Interviewer: What is the starting design, and how does it sit on its target?

Designer: It is a nanobody against an AB hydrolase-1 domain-containing protein from Actinomycetes, and the model cannot place it on the target with confidence. Every structure and binding outcome here is computed, not measured.

Interviewer: Here are the sequences, each numbered sequentially, without an antibody numbering scheme.

Target: MTDFESVWSDLQGVTFEQGYLTTAQGVRTRYLRAGEPDRPLLMLLHGSGGHAEAYVRNLAAHAEHFWTWAIDMLGHGYTDKPGHPLEIRHYVEHLMAVLCAIGAQRASISGESLGGWVAARAAV

Starting nanobody: QVQLQESGGGLVQPGGSLRLSCAASGSISSYLLMGWYRQPPGKQREWVATIYSDGEIEYADSVKGRFAISRDNAKNTVYLQMNDLKPEDTAVYYCNAFSSKMFSWGQGTQVTVSS

Predicted starting complex, target first:
Amino acid sequence: MTDFESVWSDLQGVTFEQGYLTTAQGVRTRYLRAGEPDRPLLMLLHGSGGHAEAYVRNLAAHAEHFWTWAIDMLGHGYTDKPGHPLEIRHYVEHLMAVLCAIGAQRASISGESLGGWVAARAAV
Amino acid sequence: QVQLQESGGGLVQPGGSLRLSCAASGSISSYLLMGWYRQPPGKQREWVATIYSDGEIEYADSVKGRFAISRDNAKNTVYLQMNDLKPEDTAVYYCNAFSSKMFSWGQGTQVTVSS
């Protein structure tokens, strides 16, 4: 059992929220977020085998300039885990669905693994 | 940074056809994917079709065989050919673009299918 109430104390000067959203496709997605909603959106994506906590310590720095989100990607952490093997397109589709659910017109994307799994998709 | 502008929407009878265009302000050959979503009245935006940088294409089950996505890199434009339109295809259609560093939506174009 994870106690999410204890995580916010690690980020002096920045309050962050943990929660869930459900995409239009029914994927229950765990997120962390910080910053003001009227700021440009920044999405932080963890690497393979990771989860959103990889970015908890960076939320404060980004929140000063961005409405900063970090999610557990499809099949990771506390986000729903489909019962079939996942390909890069499933992660991309899930990310797009999350951005839709947030209502984001635009977003910056940052993360160690984003280029990796997207680049593997484009290797032809 | 990249701006997307949809066009080609309108009112059409059931069984009719429309072709949507999405013009990009920059080169579309640099994106990993582009696609179309739609937002029916009172519902959340839903996925329609995607075209990847390698030319692979995917469609939502509800539009397979009726819709065709394509792109013209020279014109920096992505198209959605919609055939055999049904009332449930009524929505605002949005183009999107996704790269390793950003994504964005267009402004949307209304498609209305009614008699």

Each trial is compared with the parent, the best design so far. Is Y52W, in CDR2, predicted to strengthen or weaken binding?

Designer: It is predicted to strengthen it. The nanobody now has a defined pose, with Trp52 resting against the target's Arg89, Val92 and Arg121. The larger ring probably helps by covering the valine and the long arginine side chains. This variant becomes the parent.

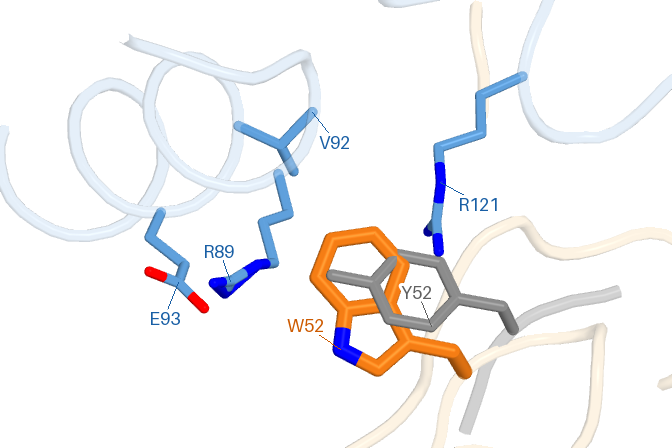
Y52W near target Arg89, Val92, Glu93 and Arg121, with the old side chain gray, the new one orange and target residues blue. Here and below, any dashes link polar atoms that lie close in one sampled model; the text follows the consensus of the predictions, so the two can differ.

Interviewer: Is N96L, in CDR3, worse at binding than the parent?

Designer: No, it is predicted to be equivalent. Asparagine and leucine both only graze the target's Met96, so the added hydrophobicity has little to act on. The binder's Glu56 gains a salt bridge with target Arg89, without evident benefit. Asn96 stays.

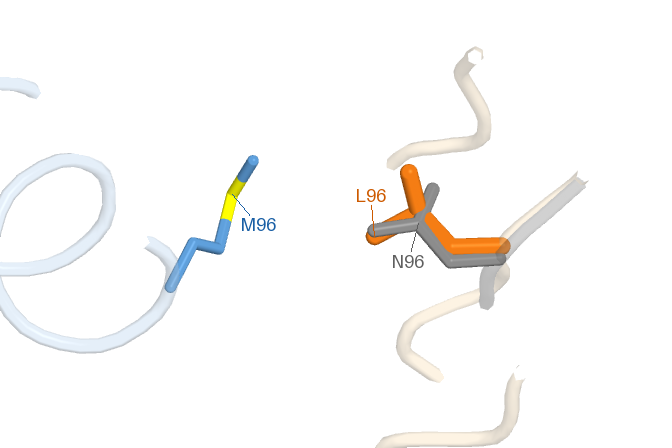
N96L beside target Met96.

Interviewer: Would you expect L32M, in CDR1, to destabilise the complex?

Designer: No, stability likely stays the same. Leu32 lies against the target's Arg121 and Ala122. Methionine keeps both and adds Val92, and the salt bridge from binder Glu56 to target Arg89 appears again. Either hydrophobic side chain seems adequate, and the parent is unchanged.

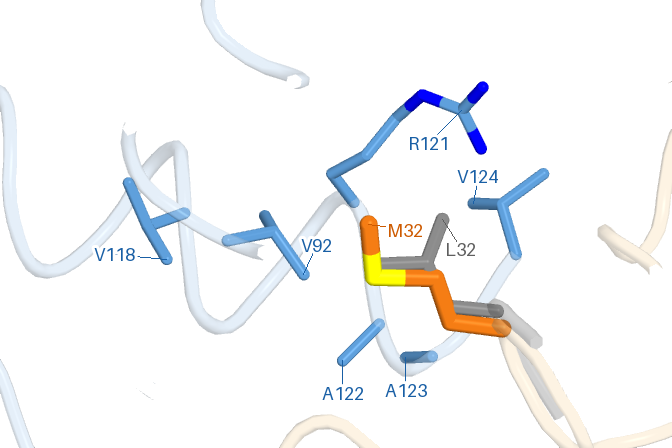
L32M with target Val92, Val118, Arg121 and Ala122.

Interviewer: Would F98I, in CDR3, be a step backward?

Designer: In the predictions, it is more like standing still. Phe98 contacts the target's Val92, Leu95, Met96 and Ile109. Isoleucine keeps only Met96 and Ile109, while the binder's Phe103 picks up target Arg106. The aromatic ring appears dispensable, but the mutation is not carried forward.

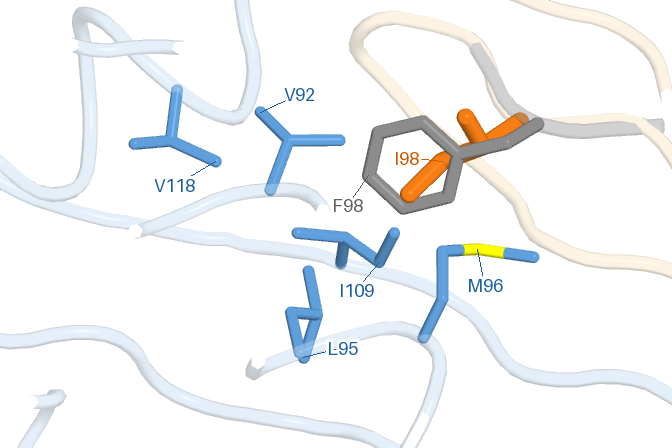
F98I among target Val92, Leu95, Met96 and Ile109.

Interviewer: Is the L33M+W52E version a better binder than the parent?

Designer: No, it is predicted to be far poorer, and the model can no longer place it reliably. In the parent, Leu33 in CDR1 only brushes the target's Val92 and Met96, while Trp52 covers Arg89, Val92 and Arg121. Glutamate might seem suited to arginines, but it gives up the broad ring. That is a plausible cause, though this trial cannot separate the two mutations. Both are dropped.

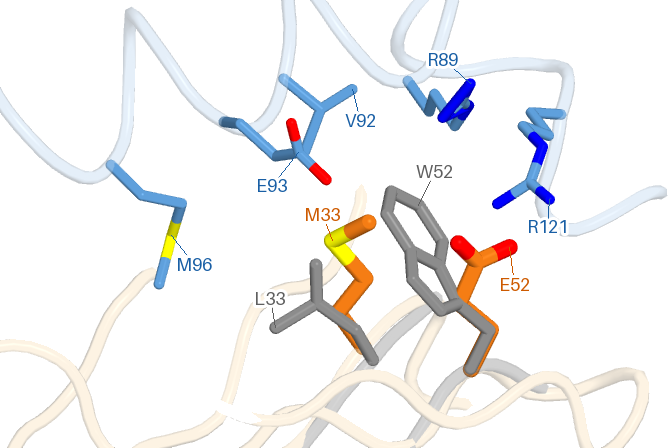
L33M+W52E laid onto the parent's pose, near target Arg89, Val92, Met96 and Arg121.

Interviewer: Does S53A, in CDR2, strengthen or weaken predicted binding?

Designer: Neither; it stays about the same. Ser53 hardly reaches the target's Ala122, whereas alanine settles against it. Elsewhere, the binder's Trp105 loses a backbone hydrogen bond to target Gln105. These small changes may offset each other, and the parent stands.

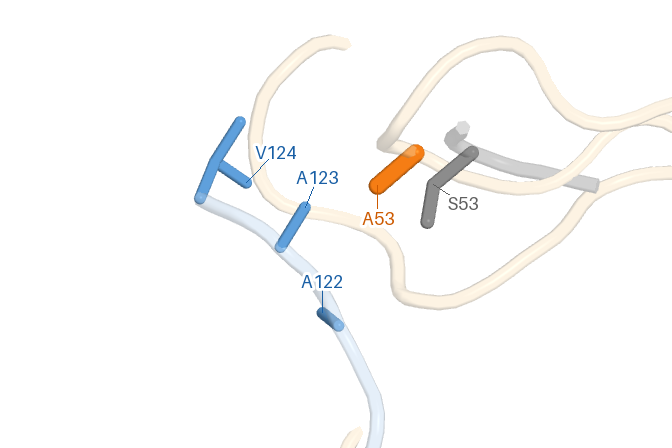
S53A next to target Ala122, Ala123 and Val124.

Interviewer: Does E58D, also in CDR2, bind worse than the parent?

Designer: No, the two are predicted to be equivalent. Both acids form a salt bridge with the target's Arg89, and both sit near the like charge of its Glu93. Shortening the side chain preserves the attraction without escaping the repulsion. Glu58 stays.

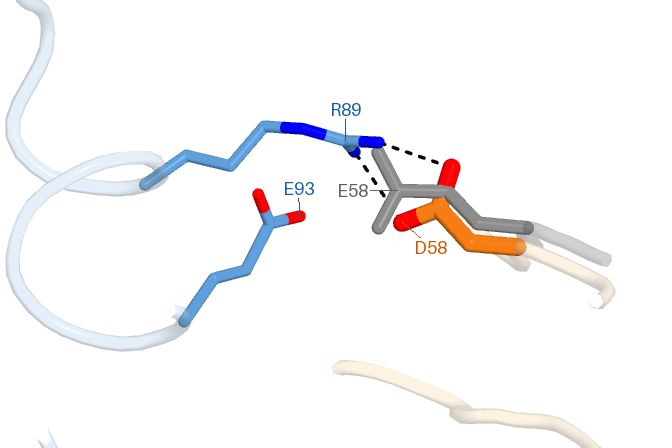
E58D with target Arg89 and Glu93.

Interviewer: Would you expect F98L to destabilise the complex?

Designer: No, the complex is likely stabilised. Of phenylalanine's partners on the target, Val92, Leu95, Met96 and Ile109, leucine keeps only Met96, while the binder's Ser100 comes to rest on target Val118. The contacts alone do not explain the gain. Since isoleucine brings none, leucine's particular shape may let CDR3 settle more comfortably. The parent now carries Y52W+F98L.

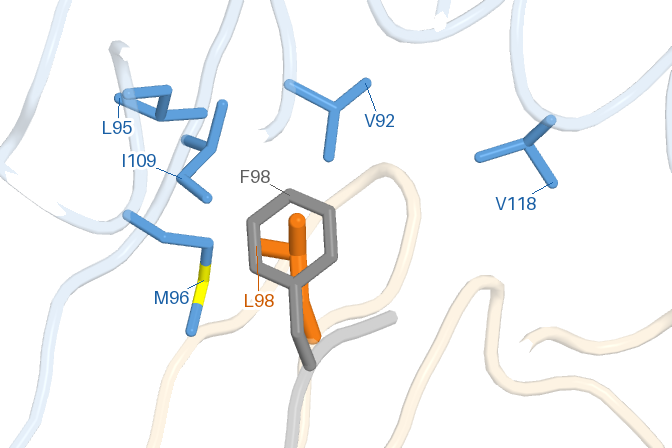
F98L among target Val92, Leu95, Met96, Ile109 and Val118.

Interviewer: Would W52Y, restoring the original residue in this new parent, be a step backward?

Designer: Yes, predicted binding worsens. Tryptophan lies against the target's Arg89, Val92 and Arg121, but tyrosine only skims Arg89. The binder's Leu32 also loses target Val92 and Arg121, and its Leu33 shifts from Met96 to Val92. New contacts from binder Tyr37 to target Met96 and binder Gln44 to target Ala24 do not compensate. The larger ring seems to hold its neighbours in place, and Trp52 stays.

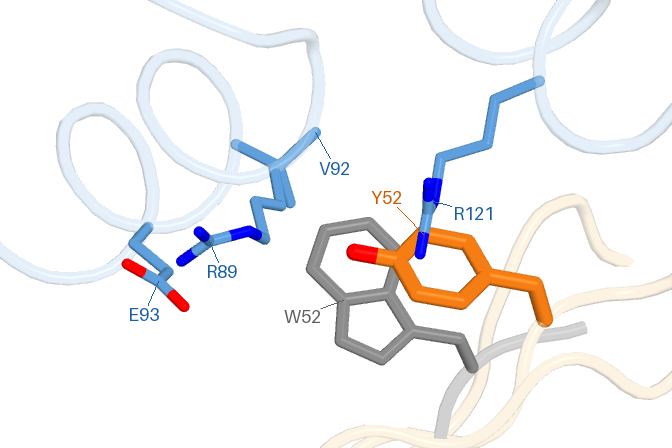
W52Y near target Arg89, Val92, Glu93 and Arg121.

Interviewer: Is the L98T version a better binder than the parent?

Designer: No, it is predicted to be much poorer. Threonine still touches the target's Met96, though the binder's Ser100 loses target Val118. Phenylalanine, isoleucine and leucine all fare better here, so I infer that a small, polar side chain is a poor match for this hydrophobic patch. Leu98 is kept.

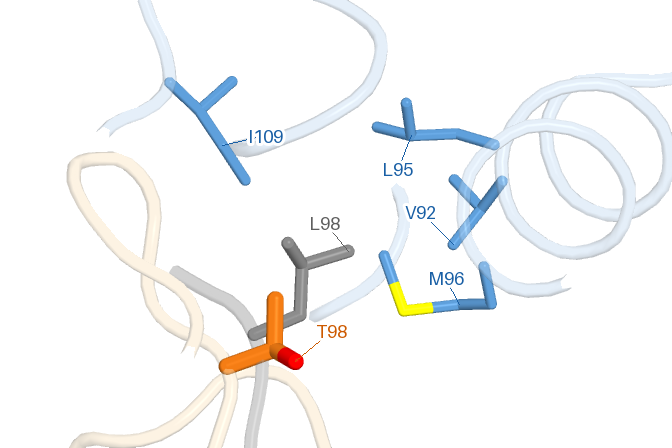
L98T with target Val92, Leu95, Met96 and Ile109.

Interviewer: Is S29A, in CDR1, predicted to strengthen or weaken binding?

Designer: Neither; predicted binding hardly moves. Neither serine nor alanine makes lasting contact with the target, so removing the hydroxyl has little to affect. The parent is unchanged.

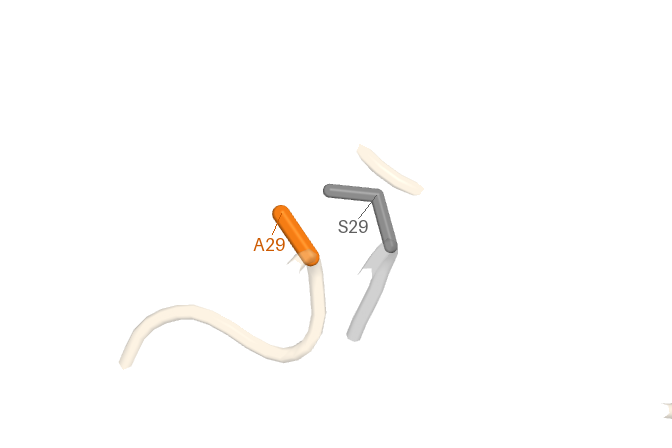
S29A, with no target residue close enough to be drawn.

Interviewer: Is K101S, in CDR3, worse at binding than the parent?

Designer: No, it comes out equivalent in the predictions. Both residues hydrogen-bond to the target's Ile109 backbone to backbone, which needs no particular side chain. The contact between binder Ser100 and target Val118 disappears at no clear cost, so it is unlikely to explain the results at binder position 98 by itself. Lys101 stays.

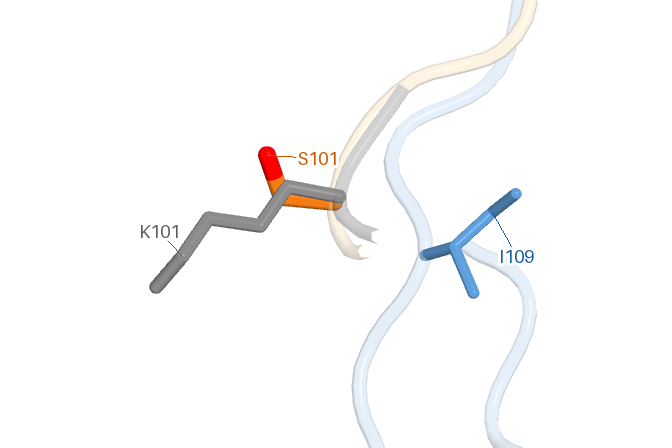
K101S beside target Ile109.

Interviewer: Would you expect F103D, in CDR3, to destabilise the complex?

Designer: Yes, it is likely destabilised severely, and no dependable pose remains. Phe103 rests on the target's helical Met96 and Leu99, while its backbone hydrogen-bonds to that of Ala107 in a target strand. Aspartate removes the ring and would put a charge against hydrophobic side chains, which probably undoes this anchor. The mutation is dropped.

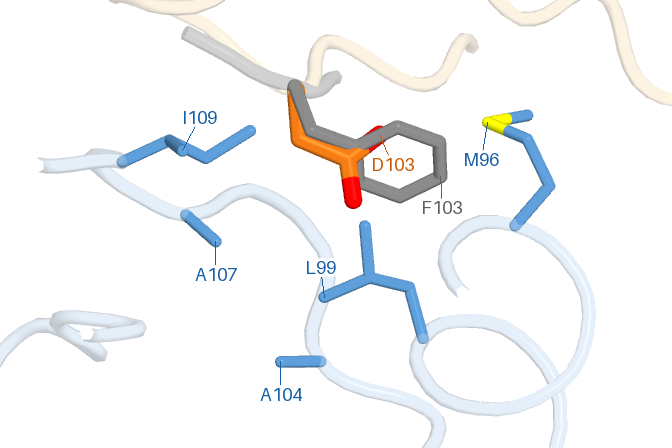
F103D laid onto the parent's pose, near target Met96, Leu99, Ala104, Ala107 and Ile109.

Interviewer: Would S104W, next along CDR3, be a step backward?

Designer: It is predicted to be more like standing still. Serine lightly touches the target's Gln105 and Arg106. Tryptophan lies against Arg106, and the binder's Met102 gains target Ala107. Covering this polar spot apparently adds little, so Ser104 remains.

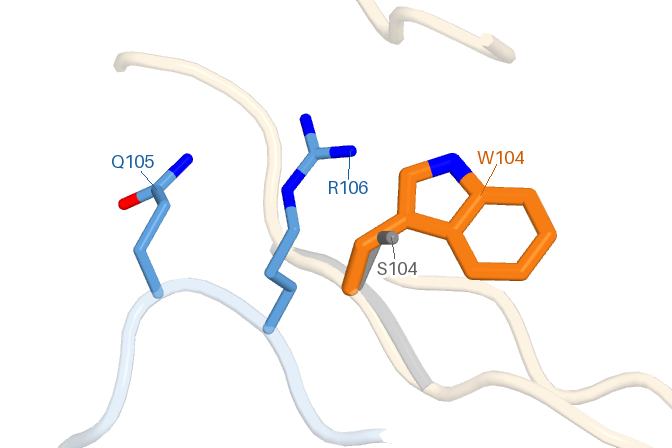
S104W with target Gln105 and Arg106.

Interviewer: Is the F103W version a better binder than the parent?

Designer: No, they are predicted to be on par. Tryptophan keeps the contacts with the target's Met96 and Leu99 and the backbone bond to Ala107, and it also spreads over Ala104, Arg106 and Ala107. Phenylalanine seems to supply the hydrophobic cover that matters already, and it stays.

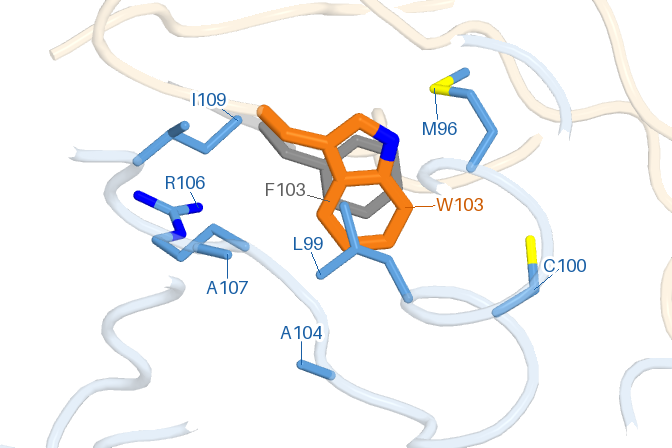
F103W among target Met96, Leu99, Ala104, Arg106 and Ala107.

Interviewer: Is S53G+M102W, in CDR2 and CDR3, predicted to strengthen or weaken binding?

Designer: It is predicted to strengthen it. In this parent Ser53 grazes the target's Arg121, and glycine has no stable contact. Met102 rests on target Ser108, whereas tryptophan lightly touches Ala107, Ser108 and Ile109. These contacts do not account for the gain. Glycine might ease the CDR2 turn, or tryptophan might shelter the strand pairing, but neither is tested alone. Both join the parent.

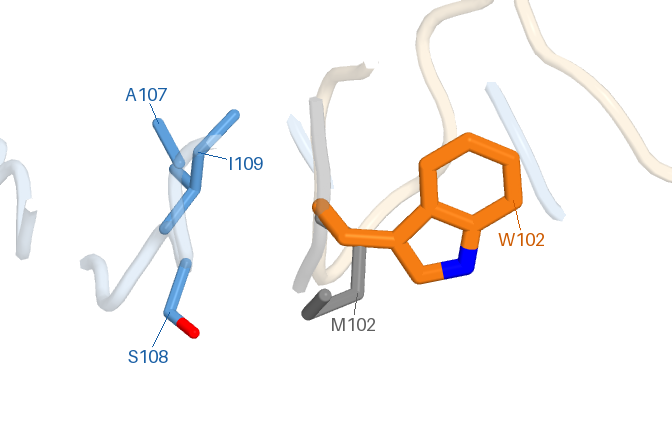
M102W beside target Ala107, Ser108 and Ile109.

Interviewer: Is S100V, in CDR3, worse at binding than that parent?

Designer: Yes, it is predicted to be worse. Ser100 only brushes the target's Ile109, while valine presses against Leu114 and Val118. The added hydrophobic contact does not explain a loss; perhaps the branched side chain strains the loop beside the backbone pairing. Ser100 stays.

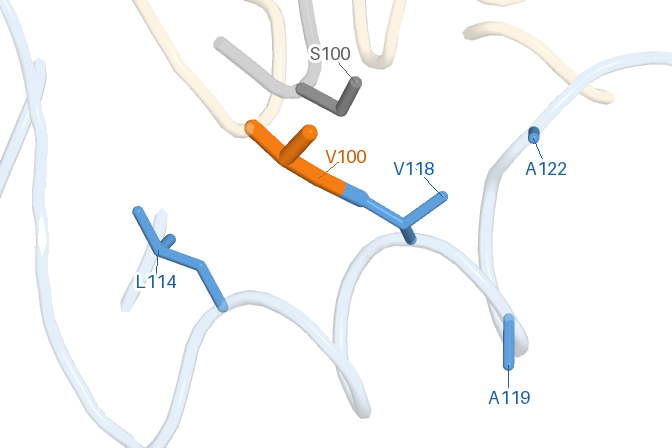
S100V near target Leu114, Val118, Ala119 and Ala122.

Interviewer: Which design is best overall?

Designer: The one carrying Y52W+S53G+F98L+M102W. It is predicted to bind far better than the start, with a confidently modelled interface.

Its sequence is: QVQLQESGGGLVQPGGSLRLSCAASGSISSYLLMGWYRQPPGKQREWVATIWGDGEIEYADSVKGRFAISRDNAKNTVYLQMNDLKPEDTAVYYCNALSSKWFSWGQGTQVTVSS

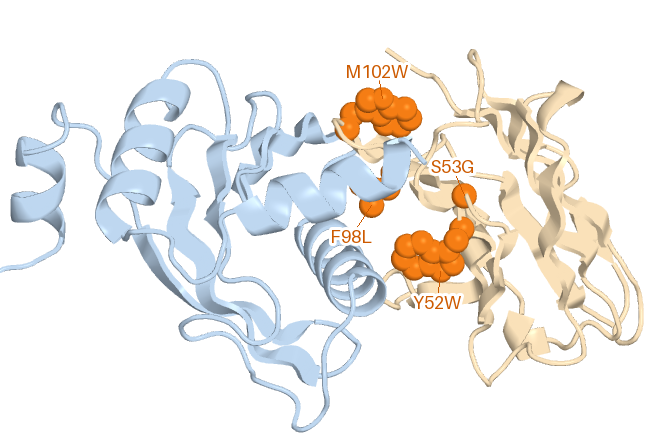
The whole final complex, with the target pale blue, the binder pale orange and side chains that differ from the start as orange spheres.

Interviewer: What does this target want from a binder?

Designer: The predictions favor hydrophobic cover along the target's helix from Arg89 to Cys100. At binder position 52, tryptophan does best, lying over target Arg89 and Val92, with binder Leu32 beside it on Val92 and Arg121. Target Met96 is covered by the binder's Leu33, Leu98 and Phe103. Leucine is the best residue tried at 98, and either phenylalanine or tryptophan serves at 103. The binder's framework residues Tyr37, Arg45 and Trp105 meet target Cys100.

Polar contacts complete the modelled interface. The backbones of binder residues 101, 103 and 105 pair with target Ile109, Ala107 and Gln105, respectively. The binder's Asp54 forms a salt bridge with target Arg121, and either acid at binder position 58 pairs with target Arg89. Gly53 and Trp102 in the binder are favored as a pair.

The predictions argue against a smaller ring at binder position 52, threonine at 98, valine at 100, aspartate at 103 and the combination L33M+W52E. Extra contact alone is a poor guide, since tryptophan at 103 or 104 touches more of the target without improving predicted binding.